Interviewer: The target is an HTH hxlR-type domain-containing protein from Pseudomonadota: MSKLFDITLREDRVLLDLLGDKWTILVFGSLCDHQGRRRFNAIRRDISGISQKSLIQCLRRLERNGLVKRHVIDTAPLGVEYSFTELGRTLNEPVSSLLAWTAAYGGAVRAAQNAHDERISTFEQRDSRQSA

The starting binder is a nanobody, numbered sequentially along its chain: QVQLQESGGGLVQPGGSLRLSCTASESLGIFLQVGWYRQISGKERELVARIKAGGDYIDYSDSVKGRFTITRDNTKNTVYLQMNSLKRGDTAVYYCNALKVLVSGVRDIWGQGTQVTVSS

A model of the two together, with the target as the first chain:
Amino acid sequence: MSKLFDITLREDRVLLDLLGDKWTILVFGSLCDHQGRRRFNAIRRDISGISQKSLIQCLRRLERNGLVKRHVIDTAPLGVEYSFTELGRTLNEPVSSLLAWTAAYGGAVRAAQNAHDERISTFEQRDSRQSA
Amino acid sequence: QVQLQESGGGLVQPGGSLRLSCTASESLGIFLQVGWYRQISGKERELVARIKAGGDYIDYSDSVKGRFTITRDNTKNTVYLQMNSLKRGDTAVYYCNALKVLVSGVRDIWGQGTQVTVSS
Repeated sequence: MSKLFDITLREDRVLLDLLGDKWTILVFGSLCDHQGRRRFNAIRRDISGISQKSLIQCLRRLERNGLVKRHVIDTAPLGVEYSFTELGRTLNEPVSSLLAWTAAYGGAVRAAQNAHDERISTFEQRDSRQSA
Repeated sequence: QVQLQESGGGLVQPGGSLRLSCTASESLGIFLQVGWYRQISGKERELVARIKAGGDYIDYSDSVKGRFTITRDNTKNTVYLQMNSLKRGDTAVYYCNALKVLVSGVRDIWGQGTQVTVSS
């Protein structure tokens, strides 16, 4: 009996919800950039705008899902470091590809947003003049 | 950790052709762009051709336009440089390059190079 049929469950949607969080993608990317291992405070510095609370929550979710491991580092003061599990490393390509896409097409997305907003503003301005 | 492996270099007569291959150890989709540079002996490394991740932008140096063609095969994680109408001035070490997007910047990844020699 092939194991392939055992892995096609509805549970995939729960994992997509995990990855759909913007902090999760960026935290994972920070680890990718640093060979899958990085200190807590360094991850926070890599990601502009993340709060300590948000970073802790994100890392706890990744740990619960078996994607990272937490390590206490014997330094003074004690440090905390996170690293990929073997399972976590399987996300390197998907996350890297998403980052490449955003770099390549972010300008086009911004242009589309601006064009849409201009069209909506023009409609609202025309409607206001007609109502007055 | 991503590695680029070039192949296809060699000795060829003027007017001849070669095809260089650059195979990545991971999907080409992780790169913003992939391309070829060359180093002519005694000179700085210079752009030859590059192709962006979506394939919608290709850039050639003036010295190779119309003679060289860059293509990519995503199923083989490979970028090719077809070099036609080769001249003695094309003799160089050819390097594959890829730009990987990071959270906080970009990183250049280089192959080890392959020698192309054009002589009669």

Where do they meet?

Designer: On a mostly helical surface. The binder's CDR1 lies along the target's stretch from E93 to A104, while CDR3 reaches across to target G29, D33 and D46. Every structure and outcome here is computed, and none comes from a binding measurement.

Interviewer: The first round makes the replacements G29→S, K52→F and G54→Y in the binder. Is that a stronger or weaker binder?

Designer: Stronger, by prediction, and it becomes the baseline. Both glycines only graze the target. Now S29 in CDR1 hydrogen-bonds to target S97, while Y54 in CDR2 bonds to that residue's backbone and packs against target A100, W101, A104 and Y105. Tyrosine plausibly suits this patch by pairing a broad ring with a polar tip. Position 52 makes no lasting contact either way, and the replacements share the credit.

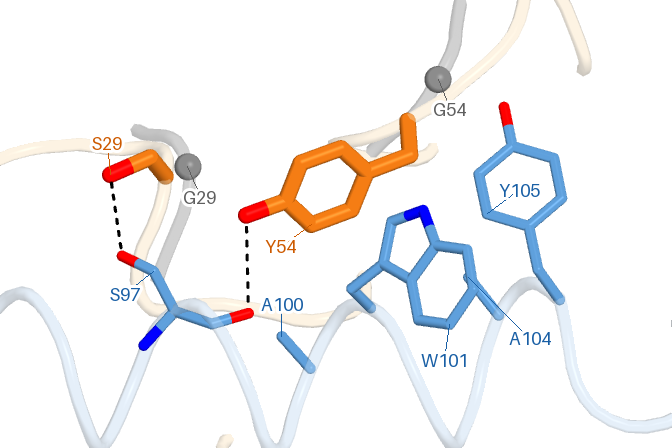
G54→Y and G29→S beside target S97, A100, W101, A104 and Y105, with old side chains gray, new ones orange and target residues blue. Only one of the repeated predictions is pictured each time, with dashes for its possible hydrogen bonds; the text follows the consensus of the predictions, so the two can differ.

Interviewer: What's the binding outcome of I30→V with Y54→D?

Designer: A large predicted reduction, with no reliable placement of the binder. In the baseline, I30 rests against target E93 and S96. Valine shortens that side chain, while aspartate swaps the ring at 54 for a charge facing a largely nonpolar patch. Either could be responsible.

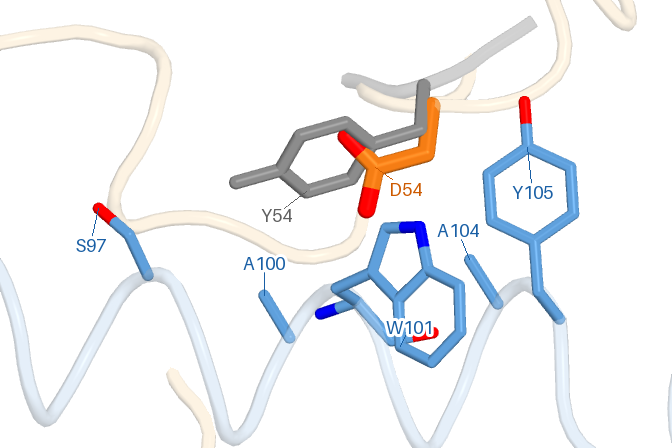
Y54→D, overlaid on the baseline pose, near target S97, A100, W101, A104 and Y105.

Interviewer: Do Y54→F, V103→T and S104→R weaken the interaction?

Designer: Yes, severely in the prediction, and the docking becomes uncertain. Phenylalanine lacks the hydroxyl that reaches target S97. The binder's V103 sits against target L26, G29 and D46, where threonine would bring polarity into a packed spot. Arginine adds bulk where S104 just brushes target D33 and D46, and those nearby acids aren't enough to rescue the combination.

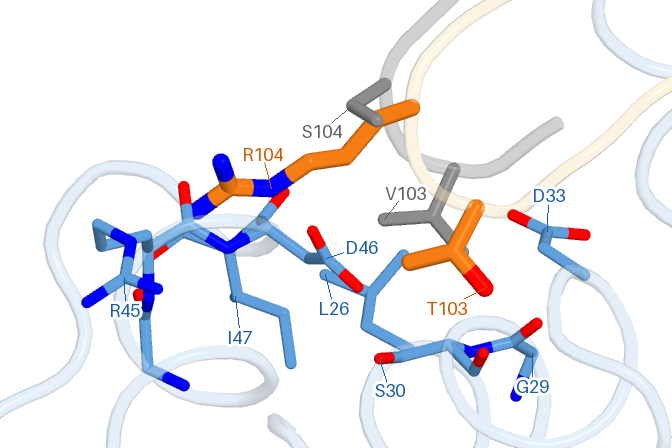
V103→T and S104→R, overlaid on the baseline pose, near target L26, G29, D33 and D46.

Interviewer: Is the variant with S29→F, Y54→G and K100→R stronger or weaker than the baseline?

Designer: Much weaker, as modelled, with no trustworthy binding arrangement. It removes both side chains that bond to target S97, along with the ring's packing. The binder's K100 only skims target N92 and S96, so I suspect the other replacements more.

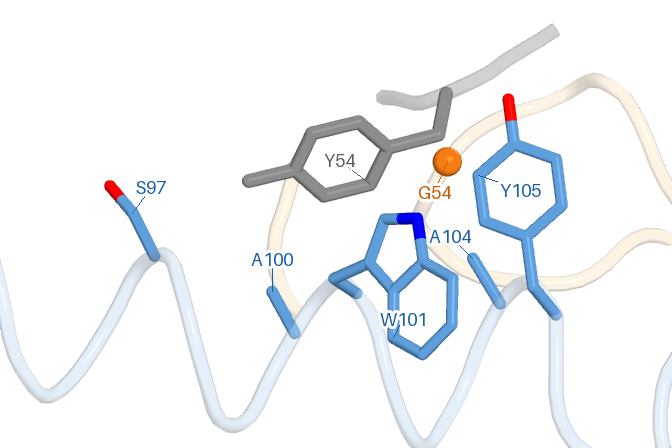
Y54→G beside target S97, A100, W101, A104 and Y105.

Interviewer: What happens to binding with S27→R, L32→I and Y54→F?

Designer: It's predicted to fall. R27 turns serine's hydrogen bond with target E93 into a salt bridge, and I32 covers target A103 and A104 as leucine does. F54 keeps the ring's packing but loses the bond to the backbone of target S97, and the binder's S29 also loses a bond to that residue. That suggests the polar links to S97 matter, though the hydroxyl is not tested alone.

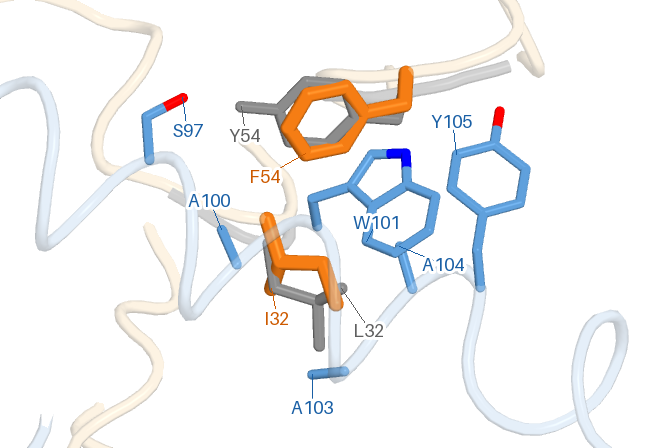
Y54→F and L32→I beside target S97, A100, W101, A103, A104 and Y105.

Interviewer: Do I30→R and Y54→S loosen the interaction?

Designer: Yes, the prediction is far worse and leaves the binder's position unresolved. Serine has a hydroxyl but probably can't reach as far as tyrosine's or cover the same surface. Arginine could in principle pair with target E93, but it gives up isoleucine's compact, nonpolar shape.

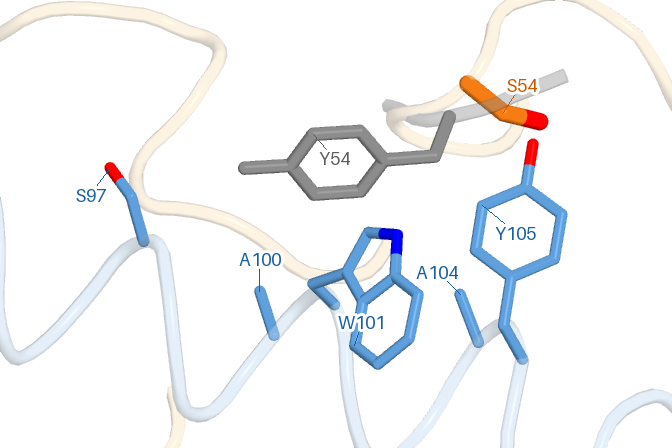
Y54→S, overlaid on the baseline pose, near target S97, A100, W101, A104 and Y105.

Interviewer: Do A53→I and V106→E give a stronger or weaker binder?

Designer: A stronger one in the prediction, so both join the baseline. Neither position, in CDR2 and CDR3 respectively, touches the target consistently before or after. The contacts don't explain the gain.

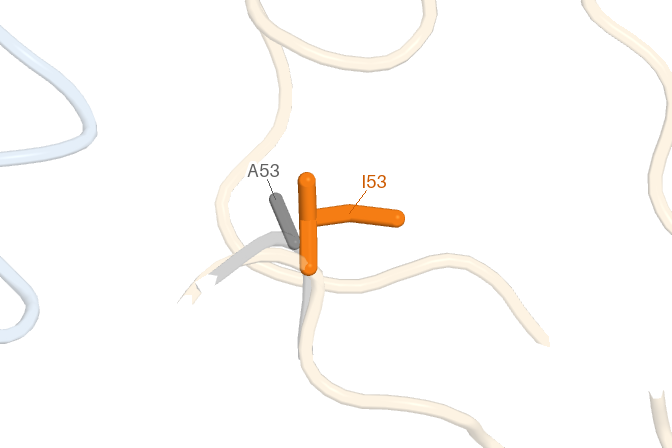
A53→I, with no target residue near enough to draw.

Interviewer: What's the outcome of F31→L, G55→E and Y57→K?

Designer: A predicted improvement, and all are carried forward. E55 packs against target Y105, which glycine only grazes. Position 31 still just brushes target A100, and 57 has no steady contact. Elsewhere, the binder's Y54 gains a backbone hydrogen bond to target Y105 and V103 settles against target D46, while V101 loses its packing on target L99 and A100. A closer fit around Y105 may explain the gain, but no replacement is isolated.

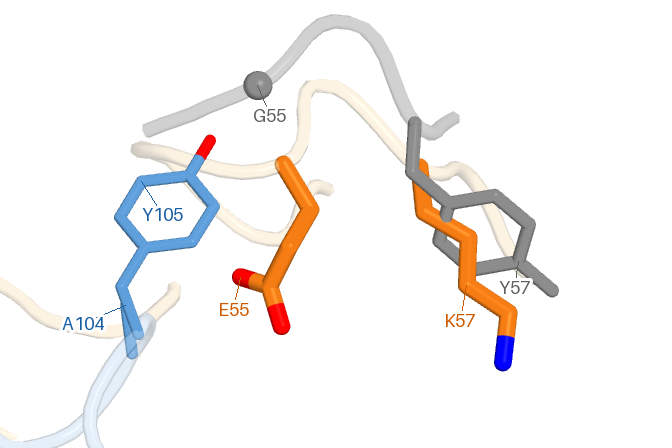
G55→E and Y57→K, with target A104 and Y105.

Interviewer: Is the interaction weakened by L31→I, Y54→I and S104→D?

Designer: Yes, sharply by prediction, and no dependable complex emerges. Isoleucine at 54 is hydrophobic but has neither the flat ring nor the hydroxyl. The binder's S104 now lies against target D46, so aspartate would put like charges together. Position 31, with its faint contact, seems a less likely cause.

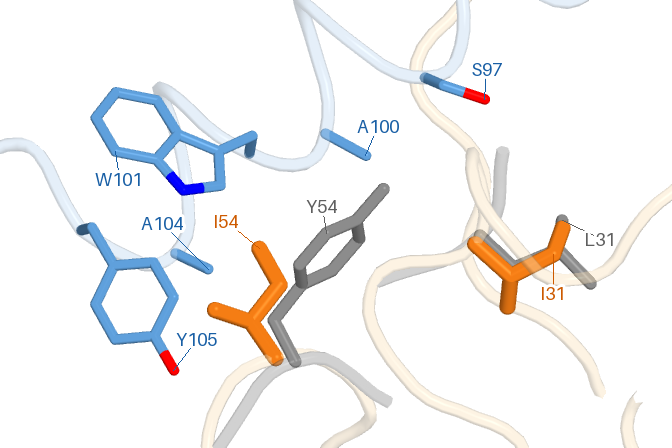
Y54→I and L31→I, overlaid on the baseline pose, near target S97, A100, W101, A104 and Y105.

Interviewer: Stronger or weaker with S29→F, I30→G and R107→D?

Designer: Far weaker, as computed, and the binding geometry is uncertain even with Y54 retained. Phenylalanine can't supply serine's side-chain bond to target S97, and glycine strips away the packing on target E93 and S96. The binder's R107 bonds to the backbone of target D33, whereas aspartate would bring an acid toward another acid.

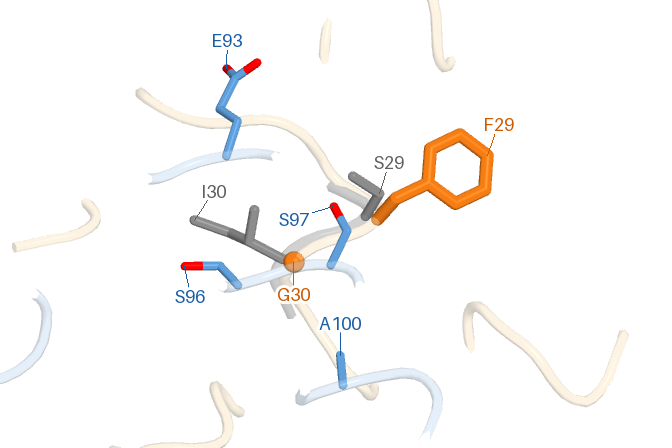
I30→G and S29→F beside target E93, S96, S97 and A100.

Interviewer: How does binding respond to S27→V, Y54→P and L102→F?

Designer: With a steep predicted drop and no convincing placement. Valine lacks the hydroxyl with which S27 can bond to target E93. Proline removes the aromatic ring at 54 and constrains the loop's backbone. Phenylalanine adds bulk where L102 leans on target D33, though its own effect can't be separated out.

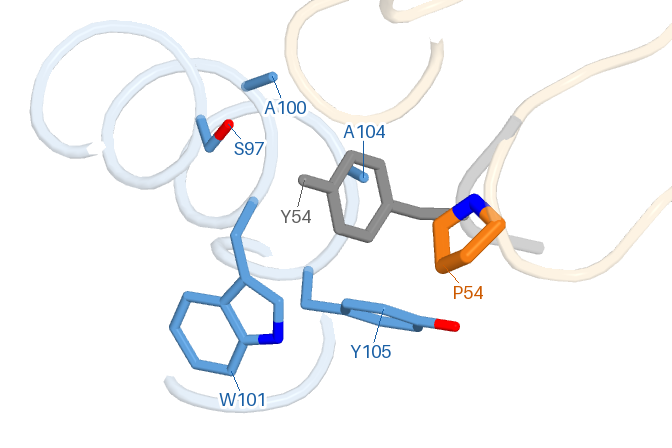
Y54→P, overlaid on the baseline pose, near target S97, A100, W101, A104 and Y105.

Interviewer: Do I30→A, K100→R and V103→I weaken the interaction?

Designer: Yes, greatly in the prediction, despite new contacts. I103 keeps valine's contacts with target G29, S30, D33 and D46 and extends to L26 and L99, while R100 gains a hydrogen bond to target S96. But A30 no longer reaches target E93. The binder also loses the bonds from E26 to target N92 and from R107 to target D33, plus S104's packing on target D46. Extra bulk in CDR3 may displace its neighbours, or the smaller residue at 30 may be the problem.

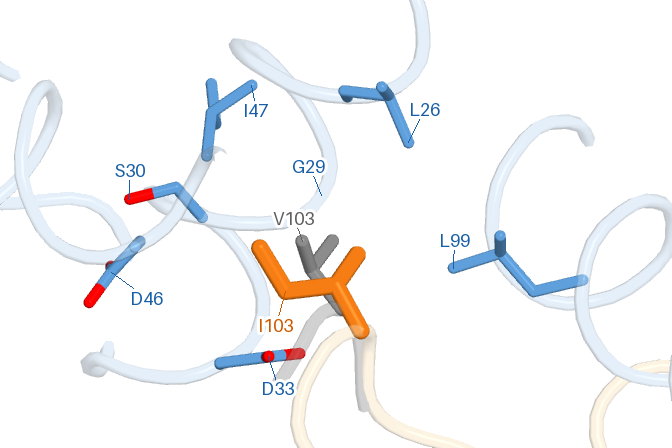
V103→I among target L26, G29, S30, D33, D46 and L99.

Interviewer: Is the binder stronger or weaker with L102→V and V103→T?

Designer: Predicted to be much weaker, without a well-defined binding mode. Valine shortens the side chain resting on target D33. Threonine is about the size of V103 but puts a hydroxyl into its packing against target G29, S30 and D46. Both variants with T103 fare badly, which hints that this spot prefers a nonpolar residue.

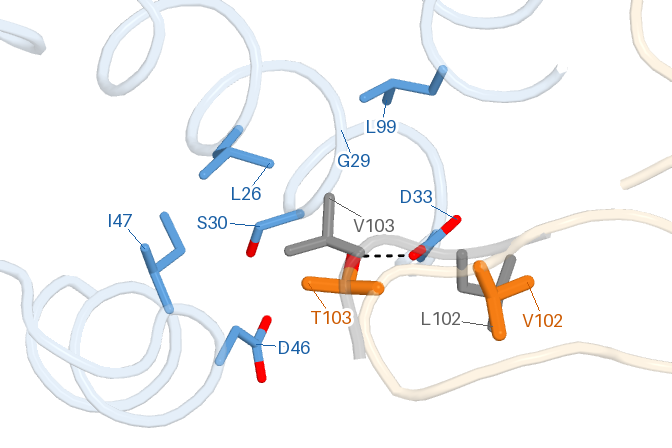
V103→T and L102→V near target G29, S30, D33 and D46.

Interviewer: What's the binding outcome of E26→H with L102→K?

Designer: No meaningful predicted shift, so the baseline stays. H26 gives up glutamate's bond to target N92 and packs on target E93 instead. K102 lies against target D33 as leucine does, with no salt bridge appearing, so its long carbon chain may be a fair substitute. Elsewhere, the binder's S27 and S29 lose some contacts while L32 and V101 gain some, perhaps evening things out.

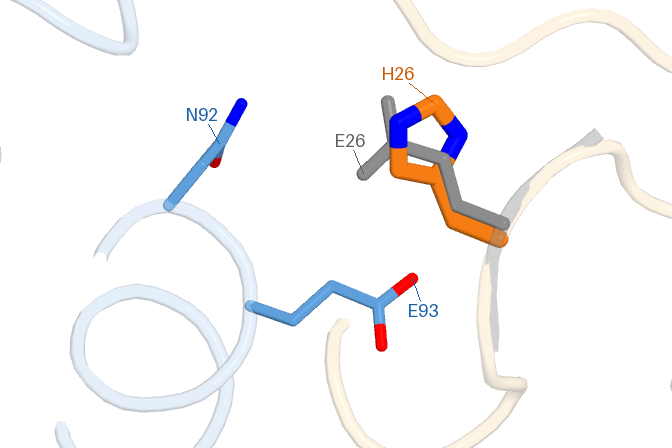
E26→H beside target N92 and E93.

Interviewer: Do I30→N and S104→G weaken the interaction?

Designer: Yes, the predicted loss is large, and the binder can't be placed with confidence. Asparagine makes the side chain against target E93 and S96 polar. Glycine removes the one against target D46 and may make CDR3 floppier. Every variant that replaces I30 does far worse, although each carries other changes too.

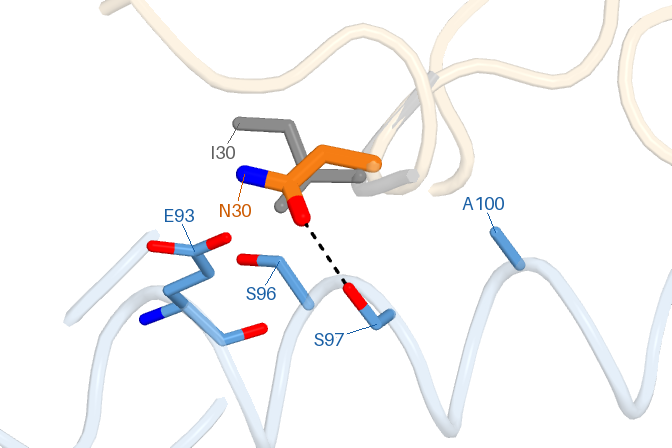
I30→N beside target E93, S96, S97 and A100.

Interviewer: Which design comes out best overall?

Designer: The one from round eight, carrying G29→S, F31→L, K52→F, A53→I, G54→Y, G55→E, Y57→K and V106→E. It's predicted to bind far better than the start, with moderate confidence in the interface.

Its sequence is: QVQLQESGGGLVQPGGSLRLSCTASESLSILLQVGWYRQISGKERELVARIFIYEDKIDYSDSVKGRFTITRDNTKNTVYLQMNSLKRGDTAVYYCNALKVLVSGERDIWGQGTQVTVSS

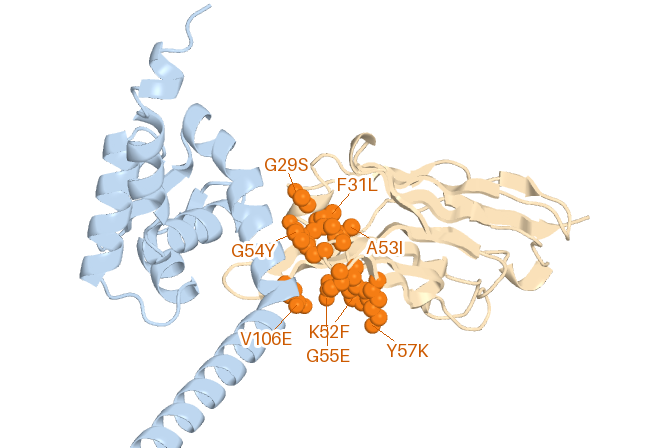
The whole final complex, with the target pale blue, the binder pale orange and side chains that differ from the start as orange spheres.

Interviewer: So what does this target want from a binder?

Designer: The predictions favor tyrosine at binder position 54, with its ring against target A100, W101, A104 and Y105 and its hydroxyl at S97. They favor a small hydrogen-bonding serine at 29 for that same S97, isoleucine at 30 against target E93 and S96, and an aliphatic residue at 32 over target A103 and A104. The binder's S27 adds a bond to target E93, and E55 adds packing on target Y105.

In CDR3, they favor a compact, nonpolar V103, a small S104 beside target D46, and R107 reaching the backbone of target D33. Positions 26 and 102 appear to allow some variation.

They disfavor replacing Y54, shrinking I30 or making it polar, putting a bulky ring at 29, using threonine or isoleucine at 103, and placing acids at 104 or 107. Since the replacements always come in groups, these preferences are inferences from combined effects.